# Redesigning a nanobody against an Enterococcus cecorum DUF7226 protein

The target was a DUF7226 domain-containing protein from Enterococcus cecorum.

Target sequence: MGLVEKYDNNSRLTSFGKTVKAEEDIYLKNILLIKSILKKRIFRDAFIEYLLYEEINKNKTVRKLMELYKINDTTAQRRFNTIKSWIEWIFLFTNND

Starting nanobody, numbered sequentially rather than by an antibody scheme: EVQLLESGGGEVQPGGSLRLSCAASGFDVSKSLMSWYRQAPGKQREWVSVILPIGITLYAESVKGRFTISRDNAKNTLYLQMSSLRAEDTAVYYCTSTRYNPDEERYLEYYWGQGTLVTVKP

Predicted complex (target, then binder):
């Protein structure tokens, strides 16, 4: 890392270099997490639906969740909210200005 | 100002290949969510492929294995390499850039090119 290389004999910059590396490790782990999430069809379909229409069809997704995971309506509604939150997070993480 | 200019469309025989280009200005392609869409005559516009700023790519099932989305940071350009083309791939292809705005209603802003026509002869 260039920052570490530039200031090896400066403890302030060395500490900064360690902090930057830790943040890079977290960033890379989040990329791997997003890849894993989007391999799952329910999340991939939700991501594309949100990209197309700025919303995810709740009734359709809840029905898919109930069938796929053999869960009741109330549980599927909670999982839909979780899916929506993850999709919004992916957009925030990847479209950071 | 955001501008997206597609090129590379044309006529091709079945099984042929084309590469579409989308030259962008006013933003950094490598840091943006970039997509290809297409619209065949009389049909609704459909999503084809997307590349995320982090490099993840996704494809519609109808084109998976035949189309490849990519970008060239030095040229600020998005590409769609199309191979094994079929009659059903005939459409106007659109390049898009999508910006997620979390500050207001958490809405998406879309920027669209003019489109480039791809015709696969029967």
């Amino acid at each position: 890392m260039g920052l570490v290389e530039k200031y090896d004999n400066n403890s302030r910059l060395t500490s900064f270099g360690k902090t930057v590396k830790a943040e890079e490790d977290i960033y890379l782990k989040n990329i791997l997490l997003i890849k894993s999430i989007l391999k799952k069809r329910i999340f991939r379909d939700a991501f594309i639906e949100y990209l197309l229409y700025e919303e995810i069809n709740k009734n359709k997704t809840v029905r898919k969740l109930m069938e796929l995971y053999k869960i009741n309506d109330t549980t599927a509604q909670r999982r839909f909210n979780t899916i929506k939150s993850w999709i919004e997070w992916i957009f925030l993480f990847t479209n950071n200005d | 100002e955001v501008q997206l200019l597609e090129s590379g469309g044309g006529e091709v025989q079945p099984g042929g290949s084309l590469r579409l280009s989308c030259a962008a200005s006013g933003f950094d392609v490598s840091k943006s969510l970039m997509s290809w869409y297409r619209q065949a005559p009389g049909k609704q516009r459909e999503w084809v492929s997307v590349i995320l700023p982090i490099g993840i790519t996704l494809y519609a099932e109808s084109v998976k294995g035949r189309f490849t989305i990519s970008r060239d940071n030095a040229k600020n350009t998005l590409y769609l390499q199309m191979s094994s083309l079929r009659a059903e791939d005939t459409a106007v292809y659109y390049c898009t850039s999508t910006r997620y705005n979390p500050d207001e209603e958490r809405y998406l802003e879309y920027y669209w090119g003019q489109g480039t026509l791809v015709t696969v002869k029967p």

The structures and effects described here are computed predictions, plausible but not verified by measurement.

## Y110L

In the binder's CDR3, Tyr110 lay against target Leu51 and Glu54 and hydrogen-bonded to the Leu51 backbone. Y110L was predicted to be unfavorable for binding, so the starting design remained the parent, the best design so far. Leucine only grazed target Leu51 and Leu52, and several contacts elsewhere rearranged. Its side chain cannot donate a hydrogen bond, which probably contributed to the loss.

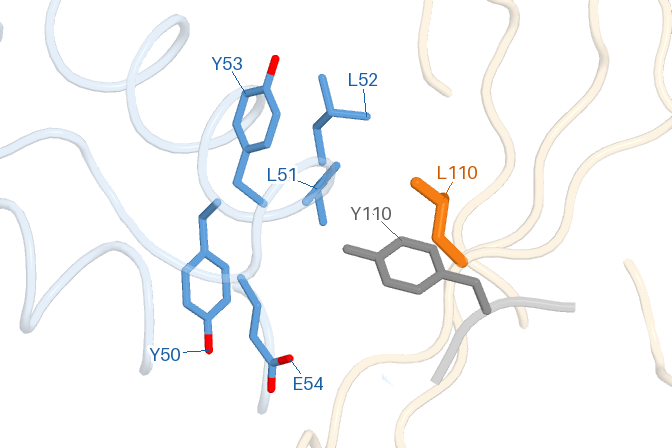
Y110L beside target Leu51, Leu52 and Glu54, with the old side chain gray, the new one orange and the target's residues blue. Here and below, any dashes link polar atoms that lie close in one sampled model; only those that persist from model to model count as bonds in the text.

## L58I

Leu58, in CDR2, rested on target Arg44 and Phe47. Predicted binding improved after L58I, and this variant became the parent. Isoleucine kept both contacts and added target Ile48. Branching closer to the backbone may have suited this largely hydrophobic helical surface.

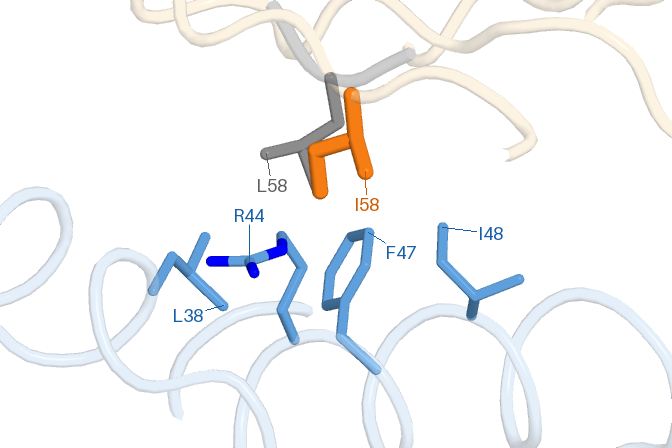
L58I among target Arg44, Phe47 and Ile48.

## S35Y and I54Y

Ser35 in CDR1 brushed target Leu51, while Ile54 in CDR2 sat against target Ile31 and Ile34. Making both tyrosine greatly reduced modelled binding, and the parent stayed.

Binder Tyr35 made only glancing contacts, and Tyr54 met target Ile31 and Phe93. The nanobody shifted, pulling its Leu33 off target Leu51 and Phe91. One or both rings were probably too bulky for the original fit.

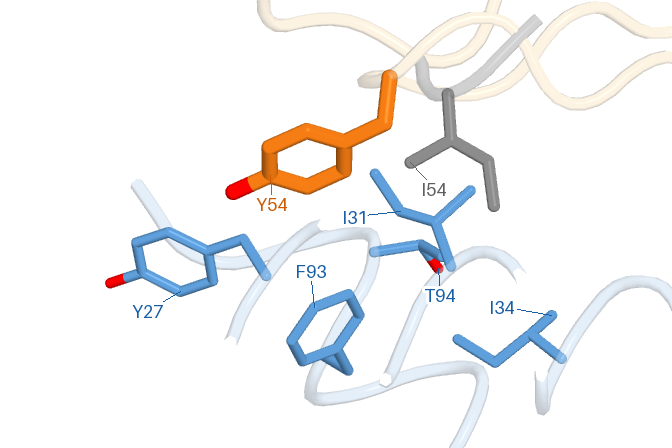
I54Y near target Ile31, Ile34 and Phe93.

## R99K and L108F

Both changes fell in CDR3. Arg99 had no lasting contact in the parent, whereas Leu108 touched target Tyr50, Leu51, Glu54 and Phe91. The pair was expected to strengthen the complex and was carried forward.

Binder Lys99 found no steady partner either. Phe108 kept leucine's neighbors but lost a backbone hydrogen bond to target Glu54. Its ring plausibly filled this partly aromatic patch better, though this variant alone could not separate the two changes.

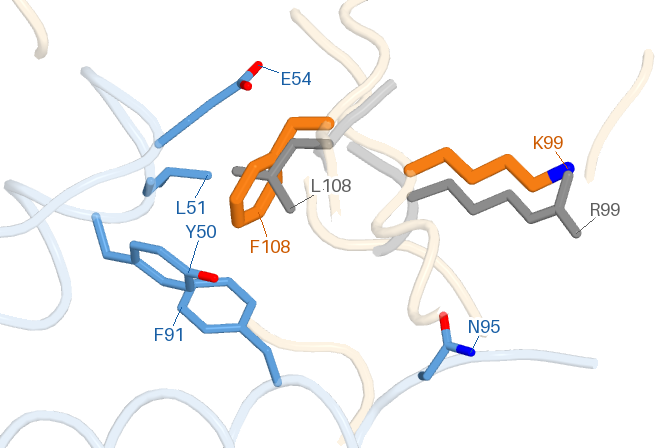
L108F and R99K with target Tyr50, Leu51, Glu54 and Phe91.

## I58L, F108L and E109T

This variant reverted binder Ile58, on target Arg44, Phe47 and Ile48, and binder Phe108, on the patch around target Tyr50. It also replaced CDR3's Glu109, which had no stable contact. The combination was computed to be unfavorable and was dropped.

Binder Leu108 regained its backbone hydrogen bond but left target Tyr50. Binder Pro102 came off target Leu92, and binder Arg106 lost its salt bridge to target Glu88. Looser CDR3 packing was a likely cause. Binder Leu58 reached target Ile48 this time, so that contact alone could not explain isoleucine's earlier advantage.

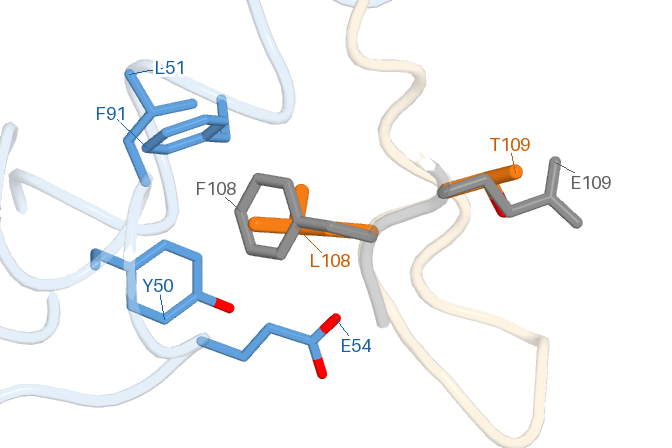
F108L and E109T near target Tyr50, Leu51, Glu54 and Phe91.

## L52F, R106Y and F108H

The binder's Leu52, in CDR2, leaned on target Phe47, its Arg106 paired with target Glu88, and its Phe108 covered the patch around target Tyr50. Predicted binding deteriorated sharply after the three changes, which were discarded. The nanobody could not be placed reliably on the target, leaving no contacts to explain the loss.

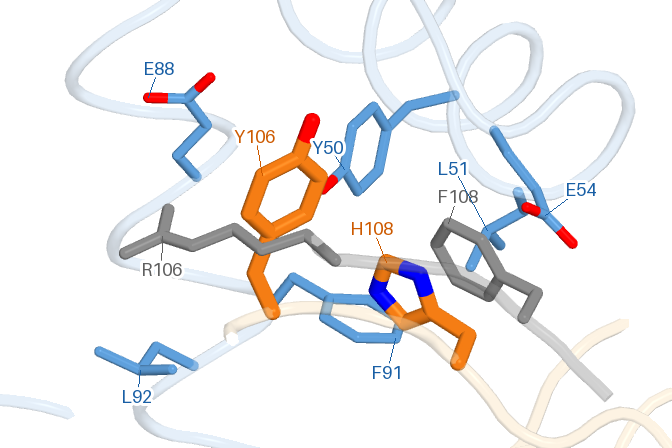
F108H and R106Y with target Tyr50, Glu54, Glu88 and Phe91.

## R106P and F108L

Here proline replaced the binder's salt-bridging Arg106, and leucine replaced its Phe108, beside target Tyr50 and Phe91. The variant reduced predicted binding relative to the parent and was set aside.

Proline gave up the bridge and only skimmed target Glu54, to which binder Tyr107 and Leu108 both gained backbone hydrogen bonds. These apparently did not make up for the missing ring, the missing charge or both.

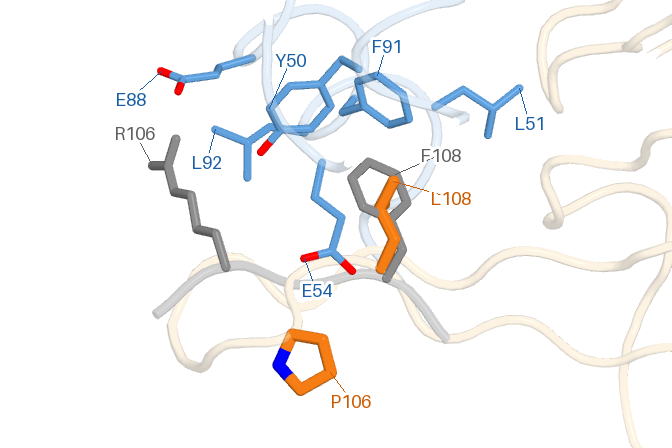
F108L and R106P beside target Tyr50, Glu54, Glu88 and Phe91.

## F108L

Binder Phe108, in contact with target Tyr50, Leu51, Glu54 and Phe91, was next changed on its own. F108L was expected to weaken the complex, so phenylalanine stayed.

Leucine touched the same residues and even added a backbone hydrogen bond to target Glu54. The broader aromatic surface was probably worth more than that bond, which also pointed to L108F as a source of the earlier gain.

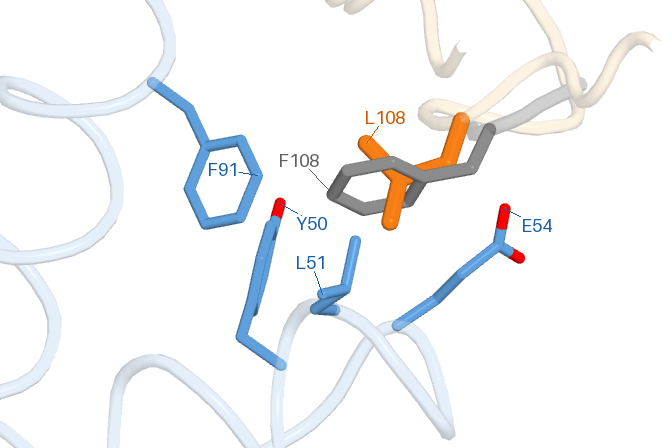
F108L against target Tyr50, Leu51, Glu54 and Phe91.

## I56V

Ile56 in CDR2 lay across target Ile34, Lys35 and Leu38. I56V was predicted to be neutral for binding, and the parent was retained. Valine, one carbon smaller, kept only the contact with target Lys35, suggesting that the other contacts contributed little.

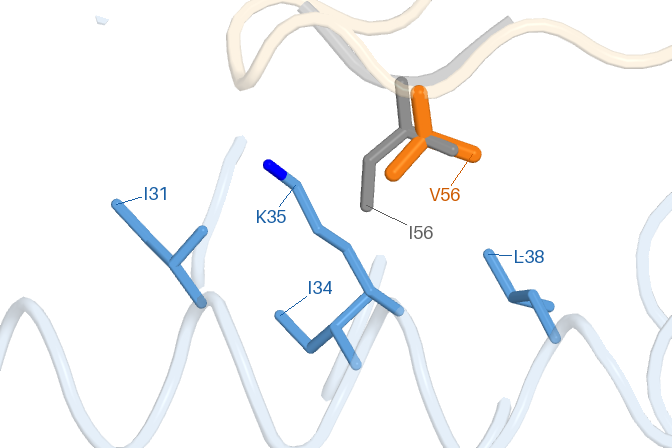
I56V alongside target Ile34, Lys35 and Leu38.

## Y110K

In the parent, binder Tyr110 still hydrogen-bonded to the backbone of target Leu51. Computed binding remained comparable after Y110K, which was not adopted.

Lysine bonded to the backbones of target Leu51 and Leu52. Set beside Y110L, this suggested that the position needed a donor long enough to reach the target's backbone, and that the ring was optional.

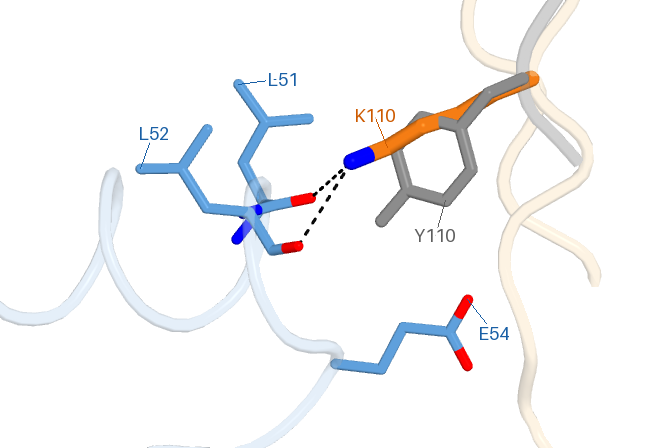
Y110K near target Leu51, Leu52 and Glu54.

## S32A and F108L

Ser32 in CDR1 lightly touched target Asn96, and binder Phe108 occupied the patch around target Tyr50. Changing both lowered modelled binding, and neither change was kept.

Binder Ala32 had no persistent contact, Leu108 slipped off target Tyr50, and the salt bridge to target Glu88 disappeared. F108L could plausibly account for the loss, leaving the effect of S32A unclear.

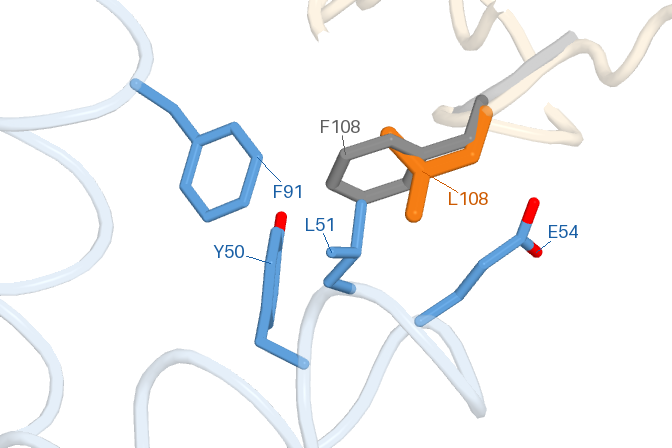
F108L with target Tyr50, Leu51, Glu54 and Phe91.

## V50E, Y100V and P102F

Val50 in CDR2 touched target Leu51. In CDR3, Tyr100 lay on target Phe91 and Leu92, and Pro102 also met Leu92. Together the changes were expected to weaken the complex severely, and the parent stood.

No dependable bound structure emerged. Placing a charge against a hydrophobic surface, removing a ring and swapping a loop proline for a bulky residue could each have contributed.

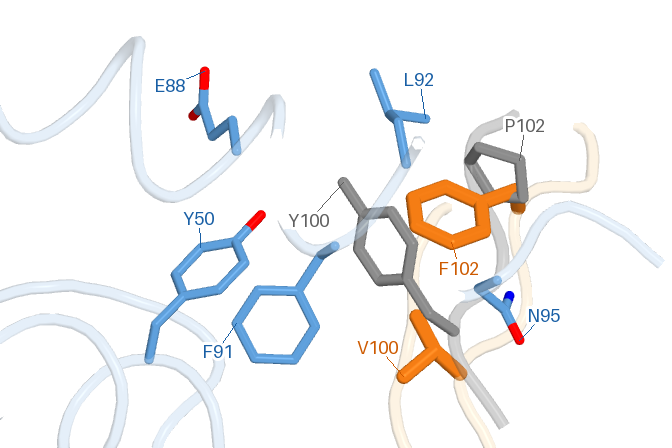
Y100V and P102F near target Tyr50, Phe91 and Leu92.

## L52Y and I56Y

Binder Leu52 contacted target Phe47, and binder Ile56 spanned target Ile34, Lys35 and Leu38. Tyrosine at both CDR2 positions was predicted to be highly unfavorable and was rejected. The binding geometry was too uncertain to interpret, though crowding by the larger, more polar rings was one possible cause.

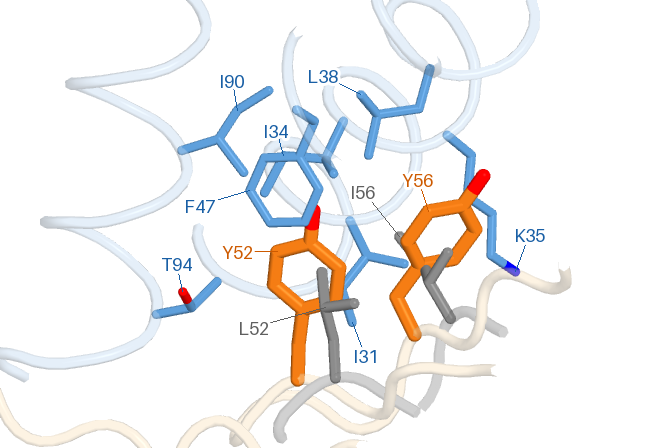
L52Y and I56Y among target Ile34, Lys35, Leu38 and Phe47.

## R106P

Binder Arg106, the salt-bridge partner of target Glu88, was now replaced alone. Predicted binding remained comparable after R106P, and the parent kept arginine.

Proline made only slight contact with target Glu54. Binder Tyr107 engaged that residue and binder Lys31 reached target Asn96, while binder Val50 and Thr98 left target Leu51. The bridge seemed dispensable, making F108L the likelier cause of the loss when the two changes were combined.

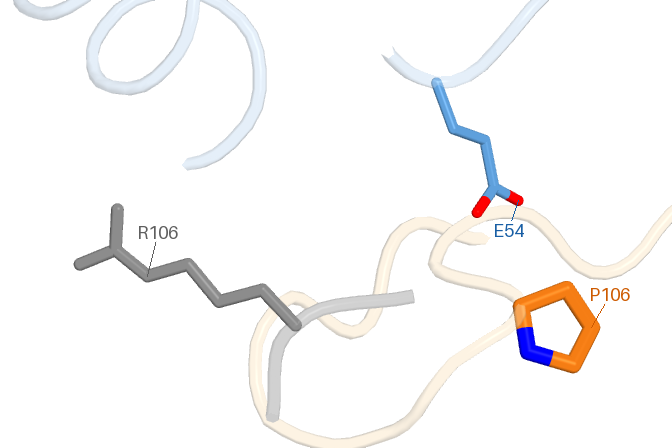
R106P beside target Glu54, with the old binder superimposed on the new pose.

## P53A, P102A and F108L

Pro53 in CDR2 rested on target Thr94, binder Pro102 on target Leu92, and binder Phe108 on its usual patch. The variant did essentially nothing to computed binding and was not carried forward.

Both alanines kept only faint contact, while binder Leu108 behaved as it had alone. Because F108L by itself was unfavorable, removing one or both prolines may have compensated, although the contacts did not show how.

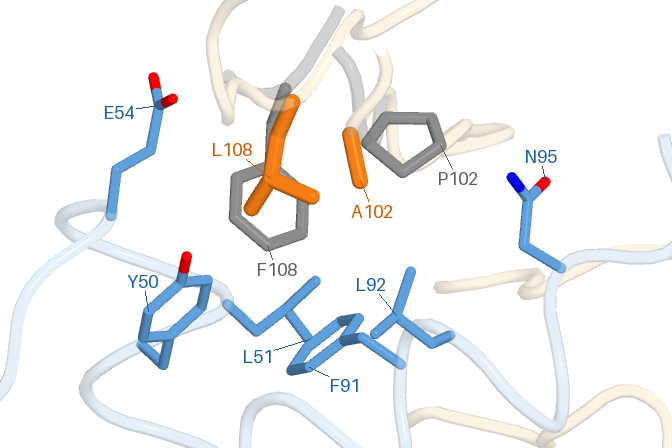
F108L and P102A with target Tyr50, Glu54, Phe91 and Leu92.

## P53S, I56V and Y107H

Binder Pro53 sat on target Thr94, binder Ile56 lay along target Ile34, Lys35 and Leu38, and CDR3's Tyr107 grazed target Glu54. These changes were expected to strengthen the complex, and all three entered the parent.

Binder Ser53 hydrogen-bonded to the backbone of target Thr94. Binder His107 settled against target Tyr50, hydrogen-bonded to it, and made a backbone hydrogen bond to target Glu54. Binder Val56 again held only target Lys35, binder Val50 left target Leu51, and the salt bridge to target Glu88 was lost. Since I56V alone had been neutral, the new polar contacts were the likely benefit, though neither P53S nor Y107H was tested separately.

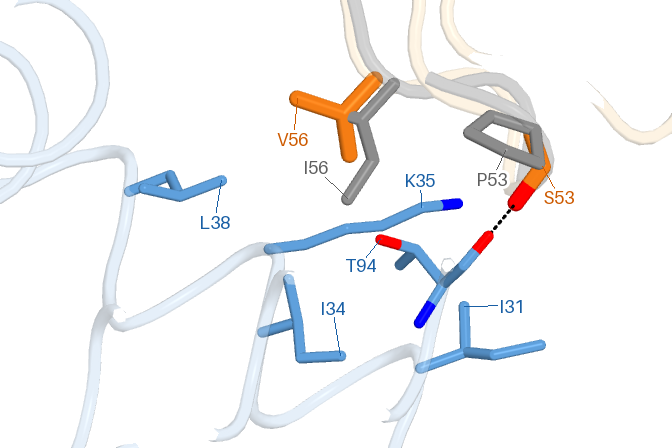
I56V and P53S near target Ile34, Lys35, Leu38 and Thr94.

## H107L and F108K

Binder His107 and Phe108 both engaged target Tyr50 and Glu54, with Phe108 also covering target Leu51 and Phe91. Replacing the pair was modelled as unfavorable, so both were retained.

Binder Leu107 lost target Tyr50. Binder Lys108 hydrogen-bonded to the backbones of target Tyr50 and Leu51 but no longer touched Phe91, and binder Tyr100 lost its hydrogen bonds to target Tyr50 and Asn95. The new bonds apparently could not replace the network around the two rings.

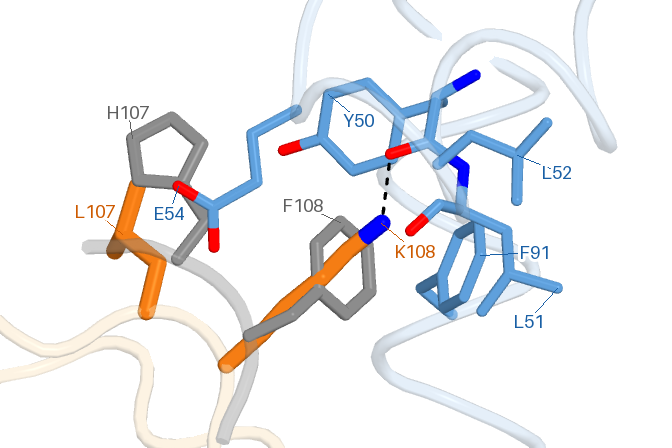
F108K and H107L against target Tyr50, Leu51, Glu54 and Phe91.

## S53R, I54L and T98S

Binder Ser53 bonded to the backbone of target Thr94, binder Ile54 touched target Ile31, Ile34 and Thr94, and CDR3's Thr98 met target Leu51. Predicted binding deteriorated greatly after these changes, and the parent remained.

Binder Arg53 reached along target Thr94 to Asp97, forming a salt bridge with the latter, and binder Leu54 traded target Ile34 for Tyr27 and Phe93. Binder Glu61 also paired with target Arg44. However, binder Ser98 lost target Leu51, binder Leu33 left target Phe91, and binder Tyr100 left target Tyr50. Gains at the rim probably came at the expense of central packing.

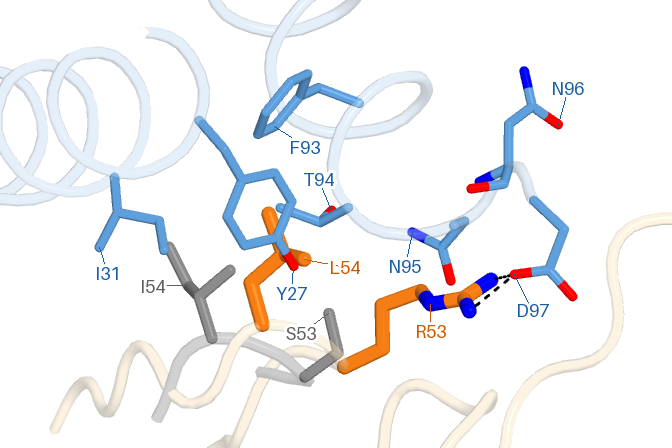
I54L and S53R with target Tyr27, Ile31, Phe93, Thr94 and Asp97.

## The final design

The best design carried P53S, I56V, L58I, R99K, Y107H and L108F. It was predicted to bind far better than the starting nanobody, with a confidently modelled interface.

Final sequence: EVQLLESGGGEVQPGGSLRLSCAASGFDVSKSLMSWYRQAPGKQREWVSVILSIGVTIYAESVKGRFTISRDNAKNTLYLQMSSLRAEDTAVYYCTSTKYNPDEERHFEYYWGQGTLVTVKP

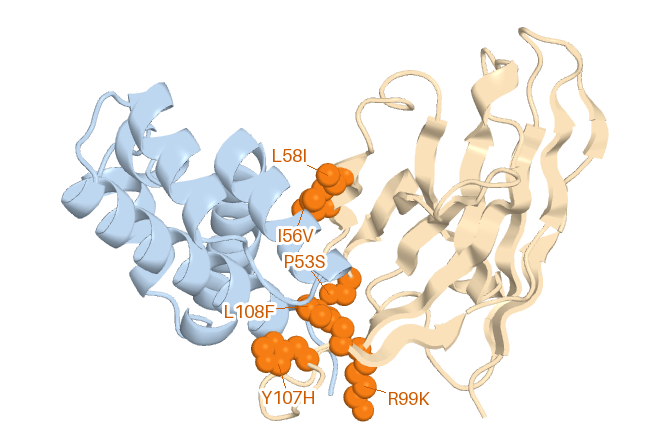
The final complex, with the target pale blue, the binder pale orange and the side chains that differ from the start as orange spheres.

## What this target wants from a binder

The predictions favored close coverage of the hydrophobic surface formed by target Phe47, Ile48, Tyr50, Leu51, Leu52 and Phe91. Binder Leu33, Thr98 and Tyr100, with framework Tyr37 and Trp47, supplied much of it. The clearest preferences were phenylalanine at binder position 108 and isoleucine at 58, while the best designs kept aliphatic side chains at 52, 54 and 56.

Around that core, the predictions favored hydrogen-bonding side chains: tyrosine or lysine at binder position 110 and, tested only together, Ser53 and His107 facing target Thr94 and Tyr50. Salt bridges appeared to matter less.

They argued against leucine at binder positions 108 and 110, against combinations that put large rings at 52, 54 or 56, and against trading central packing for extra polar contacts.